# Fitting an antibody to a PH domain-containing protein

The antibody covers a surface where strands, loops and helices of a PH domain-containing protein meet, mixing nonpolar side chains with charged ones and exposed backbone. The structures here are computed, and every effect on binding is a prediction rather than a measurement.

Target sequence: MENNLIYSDKLVDVDDKGIRLKKYYFPLGQAKFVKFQDIFKMEKRQATLTTGKWRIWGSGNLMTWFPLDWLRPKRDIIFFIQMATQSTRIGFTVENTKAFIEAVESKDIRIENS

Starting Fv: VH: QVQLQESGPGLVKPSETLSLTCTVSGFSLTSYFLHWVRQAPGKGLEWLGVILSGGITYYNTPFTSRLTISVDTSKNQFSLKLSSVTAADTAVYYCARSRYSPFDHWGQGTLVTVSS VL: EIVLTQSPDFQSVTPKEKVTITCRASQSYGKYLHWYQQKPDQSPKLLIKHASTLLSGIPSRFSGSGSGTDFTLTINSLEAEDAATYYCQQRGGNLLTFGQGTKLEIK

Folding the sequences together gives this model.
């Protein structure tokens, strides 16, 4: 069923239709599939205390939700998705930032630096 | 195939509200971002605003107090209302869509004249 | 808010000549600049997305280049049908902006 993966790691999958965020929903860790058509804006930021480096799972300020990543404190880059369909922003990390960026940009999704 | 068509009155009196409707076919309104763009006679393109698939709107800065964009999915339509119009609002008004590309499909445009 | 400034505003051109149009952004948003062609009494038509990617059905004489703040649209051998006004467009933050336009006429 998931035949066209163009990027995959322990945290996310990217296929021709969107991004699967693994271990998204608390407490069971069900995946969330984010369709590319539902993304209004995507950006990347340096991982710092204020951007969410220490947010392992969930939300601290109700503005941004983070899927589970036990190793987020060791990551350098956090990605953010502003959805067209909800007000809560999604912040997440991946294992290979360069490969993930290439996969997402191959689908005409703009990733802004901030 | 994919079509967008603007409709509404071609003449609006100053101080009144300009109201236009864009009727779409060949795609789902909930799958695309829906834009209004205008062009005064002999002038350039001016982006007015967008409504996202979830109903969130962004309006260009000069229009934030006067512009409303809305969607009626049951009619395959989205609409523009621009209040308190003046002669400066005389333009051809376009609707357009976006998602994976910038504006890949546009309506034919409709001229709205603001005159006493 | 991003400002896009095109140059020139107007150019009268002989067929088969090379034409270059520039668009300068007030700040960098990467390569996400797009070019549109608008012929008289017609809706705009998307020519180039992401600075350099031609849309299907657009003649190969059109090309685009640039990143950061400086972008160009090139028509290598102008045809009579290319007489039109050309606009660049980019999103800055949540708002979209068009350049003021460049009108090309045939001599």

Numbering is sequential along each chain, not by an antibody scheme. At the start, the heavy-chain loops lie over target Q37, F40 and the stretch from Q82 to Q86. The light-chain loops reach target F40 and K41 and cover E105 to E112. Each mutant is built on the best design so far, the template, and compared with it.

## 1. Light-chain Y32W/G92S

In CDR-L1, Y32 packs against target R110 and hydrogen-bonds to E105 and the I111 backbone, while G92 in CDR-L3 makes no lasting contact. The calculation favors this mutant, which becomes the template.

The tryptophan gives up both hydrogen bonds and lies across target D108, I109 and R110. Heavy-chain Y100 gains contacts with target F40, K41 and R110, and light-chain R91 loses its salt bridge to target E112. Since the serine makes no steady contact, the broader ring is the likelier cause, though neither substitution is tested alone.

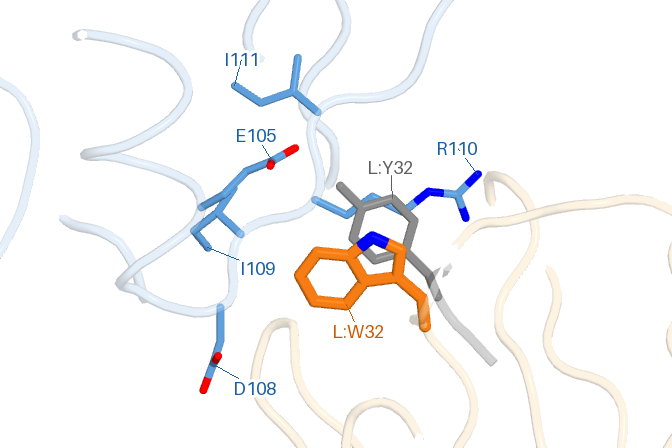
Light-chain Y32W, with the old side chain gray, the new one orange, and target E105 and D108 to I111 blue. Throughout, dashed lines are the polar contacts of just the one model drawn; some don't hold up in repeat predictions, and the text doesn't count them.

## 2. Heavy-chain S31P/F33I and light-chain W32Y

In CDR-H1, S31 grazes target Q37, and F33 rests on target F40 and A84. Light-chain W32 covers target D108 to R110. By the model, this combination is less likely to bind, so the template stays.

The pose shifts, and the proline meets target D38, but the isoleucine loses A84 and the tyrosine loses I109. Shrinking two aromatic side chains may thin the packing, although the three effects cannot be separated.

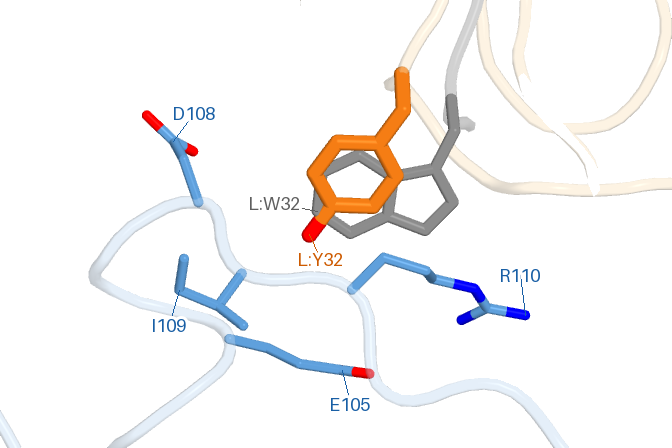
Light-chain W32Y beside target E105, D108, I109 and R110.

## 3. Light-chain N94H

N94 in CDR-L3 touches target F40 and hydrogen-bonds to K41. Predicted binding hardly changes, and the template keeps asparagine. Histidine holds the F40 contact without the bond to K41, suggesting that this bond contributes little.

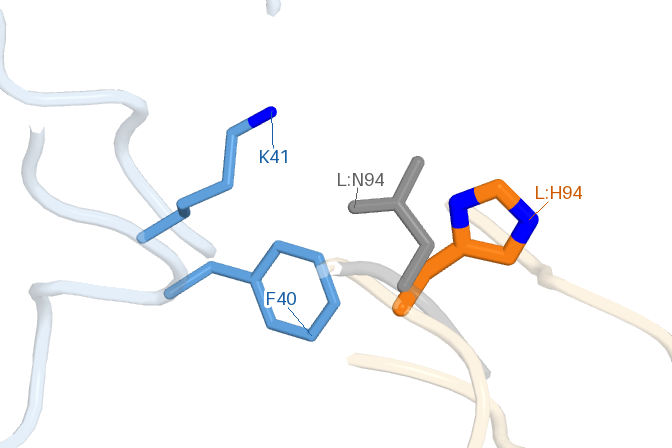
Light-chain N94H beside target F40 and K41.

## 4. Heavy-chain L52I

L52 in CDR-H2 sits against target F40 and A84. Its isomer is strongly disfavored by the calculation and is dropped.

Isoleucine touches the same two residues, but other contacts suffer. Heavy-chain G54 loses its backbone hydrogen bond to target A84, heavy-chain F33 leaves that alanine, and heavy-chain R99 loses its bond to target Q37. Branching next to the backbone may keep the loop from seating closely.

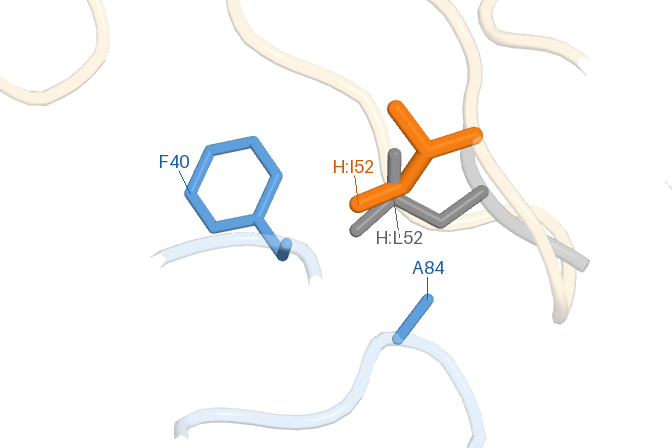
Heavy-chain L52I against target F40 and A84.

## 5. Light-chain R91Y

R91 in CDR-L3 lies along target F40 and hydrogen-bonds to its backbone, while its own backbone bonds to target R110. The model finds tyrosine about as likely to bind, and arginine stays.

The ring settles on target R110 instead of F40, and the light-chain G93 backbone gains a bond to target E112. These gains may offset the lost contacts.

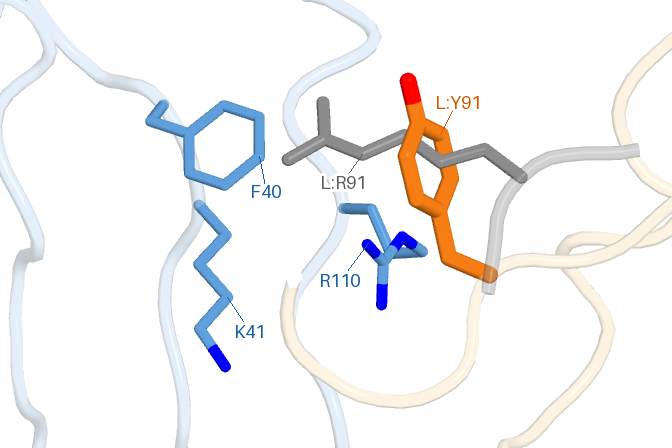
Light-chain R91Y among target F40, K41 and R110.

## 6. Heavy-chain S53Y

S53 in CDR-H2 only brushes target A84 and T85. The calculation is indifferent to the change, leaving the template as it is.

Tyrosine packs against target D38, A84 and T85, while heavy-chain Y58 loses its hydrogen bond to target Q82. The extra contact seems to bring no net benefit.

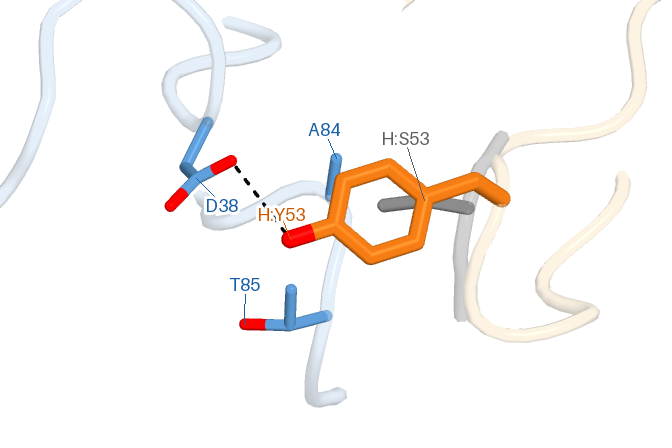
Heavy-chain S53Y near target D38, A84 and T85.

## 7. Light-chain L96F

L96 in CDR-L3 has no persistent contact with the target. With phenylalanine here, the antibody is more likely to bind, by the model, and this becomes the template.

The new ring reaches target F40. Light-chain G93 gains a backbone bond to target E112, although heavy-chain F33 loses target A84. This gain belongs to a single substitution, probably because the larger side chain fills out the aromatic cluster around target F40.

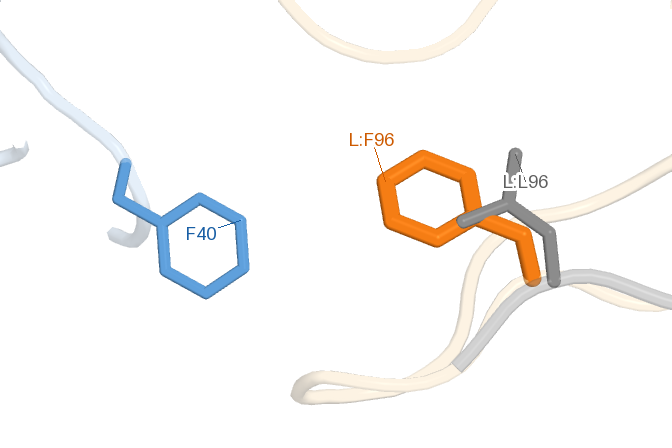
Light-chain L96F next to target F40.

## 8. Heavy-chain G54A and light-chain Y29I/K31D

Heavy-chain G54 pairs its backbone with that of target A84. In CDR-L1, Y29 leans on target R110, and K31 has no stable partner. The mutant is neither favored nor disfavored by the calculation and is not kept.

Alanine preserves the backbone bond and adds contact with target T85, whereas isoleucine nearly lets go of R110. The substitutions may each be tolerated, or their effects may cancel.

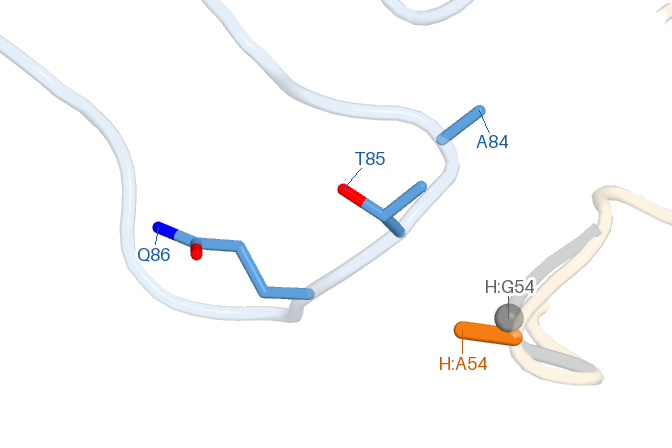
Heavy-chain G54A alongside target A84, T85 and Q86.

## 9. Heavy-chain L52M and light-chain W32Y

Heavy-chain L52 contacts target F40 and A84, and light-chain W32 now covers target E105, D108 and R110. The model makes this pair far less likely to bind, and the template stands.

Methionine keeps both of leucine's partners, but tyrosine retains only target R110. Lost ring packing is one plausible cause. Mutant 4 suggests that shape at heavy-chain position 52 also matters even when its partners are unchanged, so either substitution could be responsible.

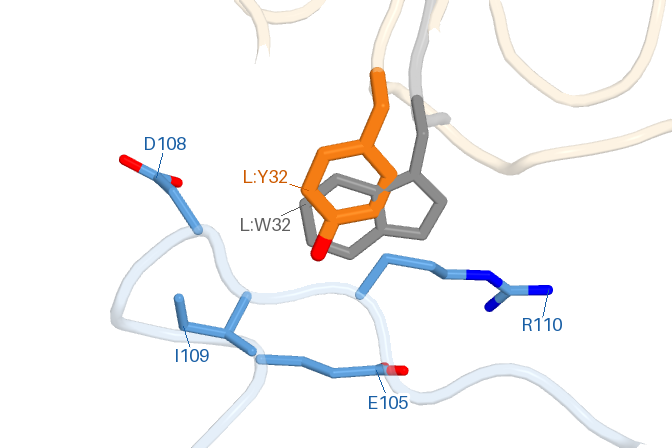
Light-chain W32Y facing target E105, D108, I109 and R110.

## 10. Heavy-chain I56M/Y100F and light-chain Y29I

I56 in CDR-H2 touches target Q86, and light-chain Y29 touches target R110. Y100 in CDR-H3 packs against target F40, K41, I109 and R110, and bonds to the M42 and R110 backbones. The three together are favored by the calculation and carried forward.

Methionine spans target A84 and Q86. Phenylalanine keeps only the I109 and R110 packing, and isoleucine scarcely reaches R110. New hydrogen bonds join heavy-chain S53 to the target A84 backbone and light-chain S92 to target R110. A closer fit on the A84 loop may outweigh the lost bonds, but no one substitution can take the credit.

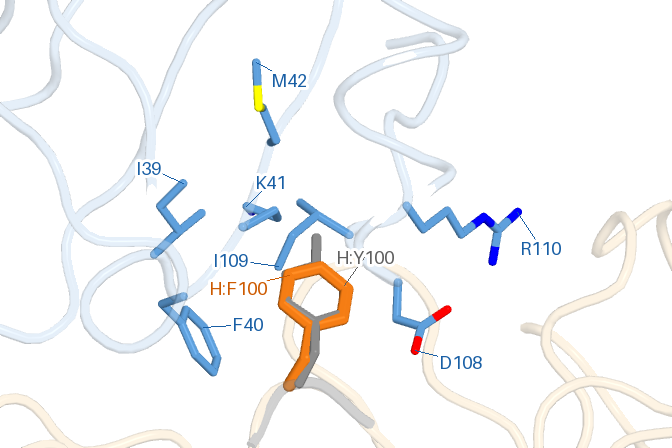
Heavy-chain Y100F with target I39 to M42 and D108 to R110.

## 11. Heavy-chain R99K/F100N and light-chain R91Y

In CDR-H3, R99 rests on target Q37, and F100 on target I109 and R110. Light-chain R91 bridges target F40 and R110. The calculation disfavors this mutant, and it is set aside.

Lysine still meets target Q37, but asparagine merely skims D108, and tyrosine loses F40. Because light-chain R91Y is neutral on an earlier template, removing the heavy-chain F100 ring is the leading suspect.

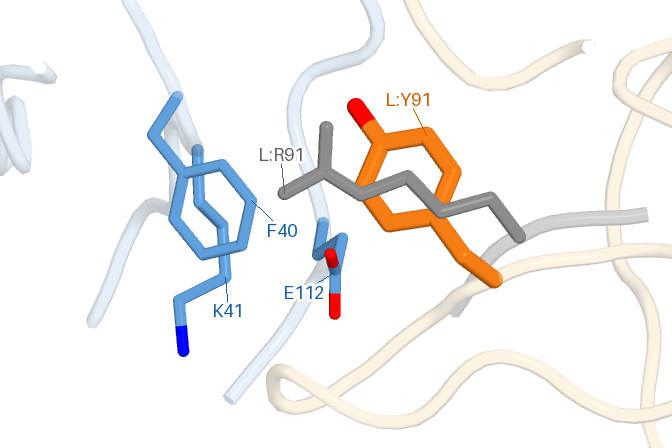
Light-chain R91Y near target F40, K41 and E112.

## 12. Heavy-chain Y58W

Y58 in CDR-H2 flanks target F40 and hydrogen-bonds to Q82. Binding is about equally likely in the model, so tyrosine remains. Tryptophan keeps the packing and drops the bond, which suggests that the aromatic surface matters more than the hydroxyl.

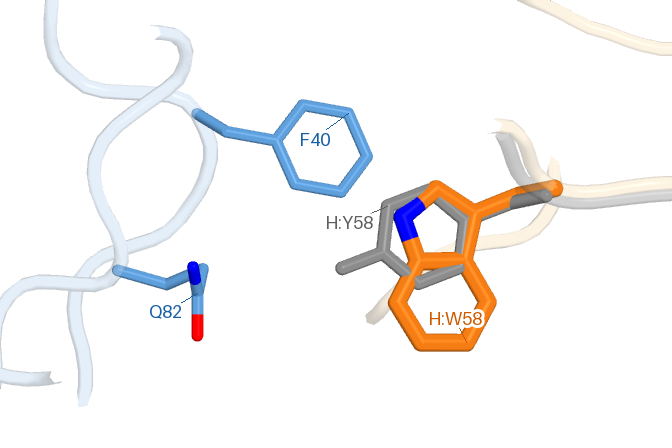
Heavy-chain Y58W beside target F40 and Q82.

## 13. Heavy-chain R99Q

R99 in CDR-H3 lies against target Q37. The prediction is essentially unchanged, and the template is retained. Glutamine makes only glancing contact with Q37, so neither that packing nor the positive charge appears important.

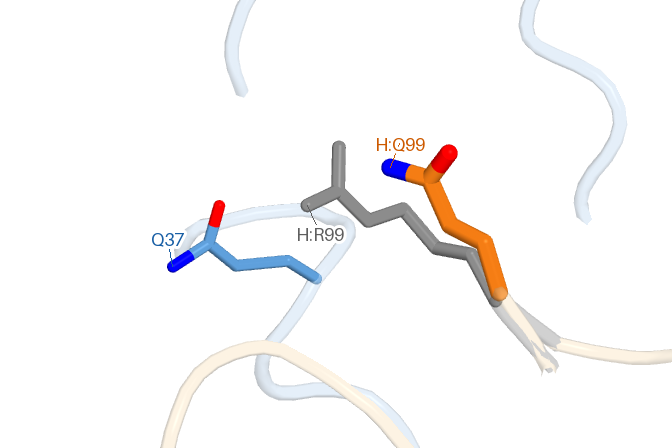
Heavy-chain R99Q next to target Q37.

## 14. Light-chain R91E

Light-chain R91 engages target F40 with its side chain and R110 with its backbone. Reversing the charge makes binding much less likely, by the model, and arginine stays.

Glutamate leaves target F40 and packs against R110, while heavy-chain F100 loses target R110 and light-chain W32 loses target D108. Tyrosine also leaves F40 in mutant 5 without penalty, so that loss is an insufficient explanation. More plausibly, a carboxylate is costly to bury on a surface that includes target D108 and E112.

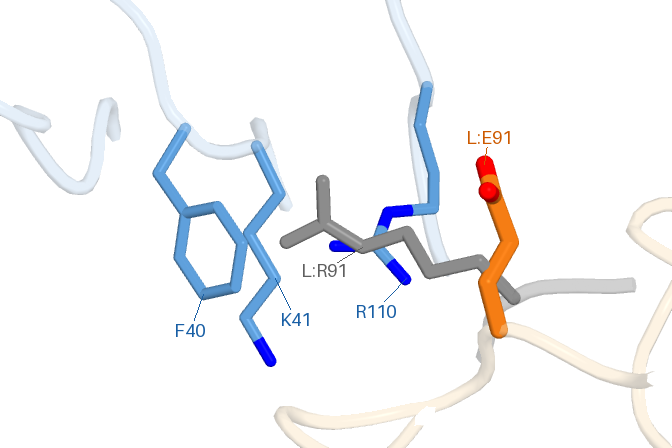
Light-chain R91E among target F40, K41 and R110.

## 15. Heavy-chain S53G and light-chain N94Y

Heavy-chain S53 now hydrogen-bonds to the target A84 backbone, and light-chain N94 contacts target F40 and K41. The calculation heavily disfavors the pair, and neither is kept.

Glycine loses the bond to target A84. Tyrosine stays on F40 but trades K41 for a bond to the I39 backbone. Since the K41 bond looks dispensable in mutant 3, a loosened CDR-H2 or the tyrosine's bulk is a likelier cause.

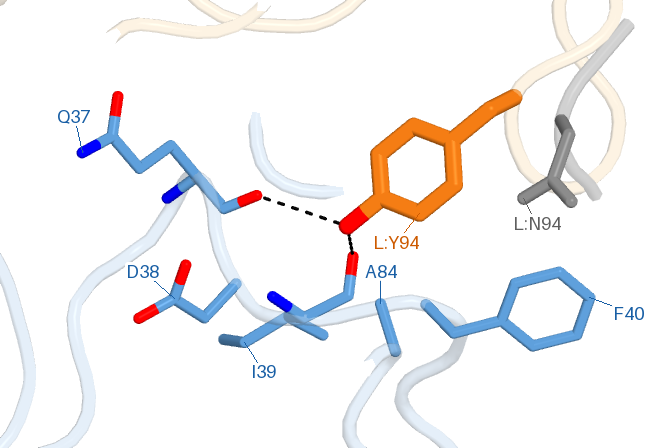
Light-chain N94Y near target Q37 to F40 and A84, with the old binder laid onto the new pose.

## What this target wants

The best design is mutant 10, which the model finds far more likely to bind than the start. It carries heavy-chain I56M/Y100F and light-chain Y29I/Y32W/G92S/L96F.

Final Fv: VH: QVQLQESGPGLVKPSETLSLTCTVSGFSLTSYFLHWVRQAPGKGLEWLGVILSGGMTYYNTPFTSRLTISVDTSKNQFSLKLSSVTAADTAVYYCARSRFSPFDHWGQGTLVTVSS VL: EIVLTQSPDFQSVTPKEKVTITCRASQSIGKWLHWYQQKPDQSPKLLIKHASTLLSGIPSRFSGSGSGTDFTLTINSLEAEDAATYYCQQRSGNLFTFGQGTKLEIK

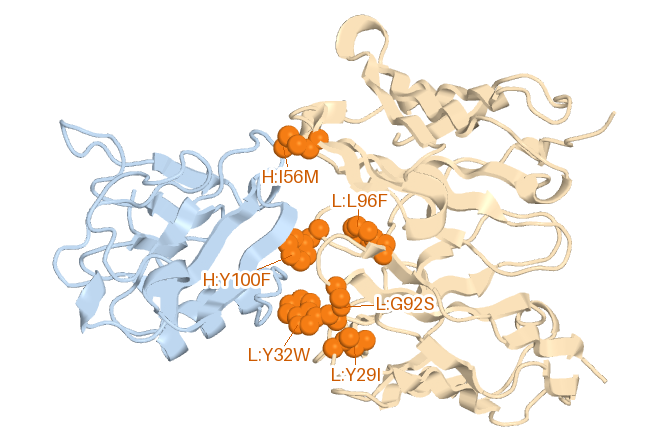
The final complex, with the target pale blue, the binder pale orange and the side chains that differ from the start as orange spheres.

The predictions favor surrounding target F40 with aromatic rings at heavy-chain 33 and 58 and light-chain 96, plus leucine at heavy-chain 52. Along target D108 to R110, they favor broad rings: tryptophan at light-chain 32 and an aromatic at heavy-chain 100. At target A84, the preferred design combines hydrogen bonds from heavy-chain S53 and G54 with packing from heavy-chain M56. Side-chain hydrogen bonds to target Q37, K41 and Q82 appear to matter less.

The calculation argues against isoleucine at heavy-chain 52 and glutamate at light-chain 91, where arginine or tyrosine serves. With less certainty, because these substitutions come only in combinations, it also disfavors shrinking the interface rings and pairing glycine at heavy-chain 53 with tyrosine at light-chain 94.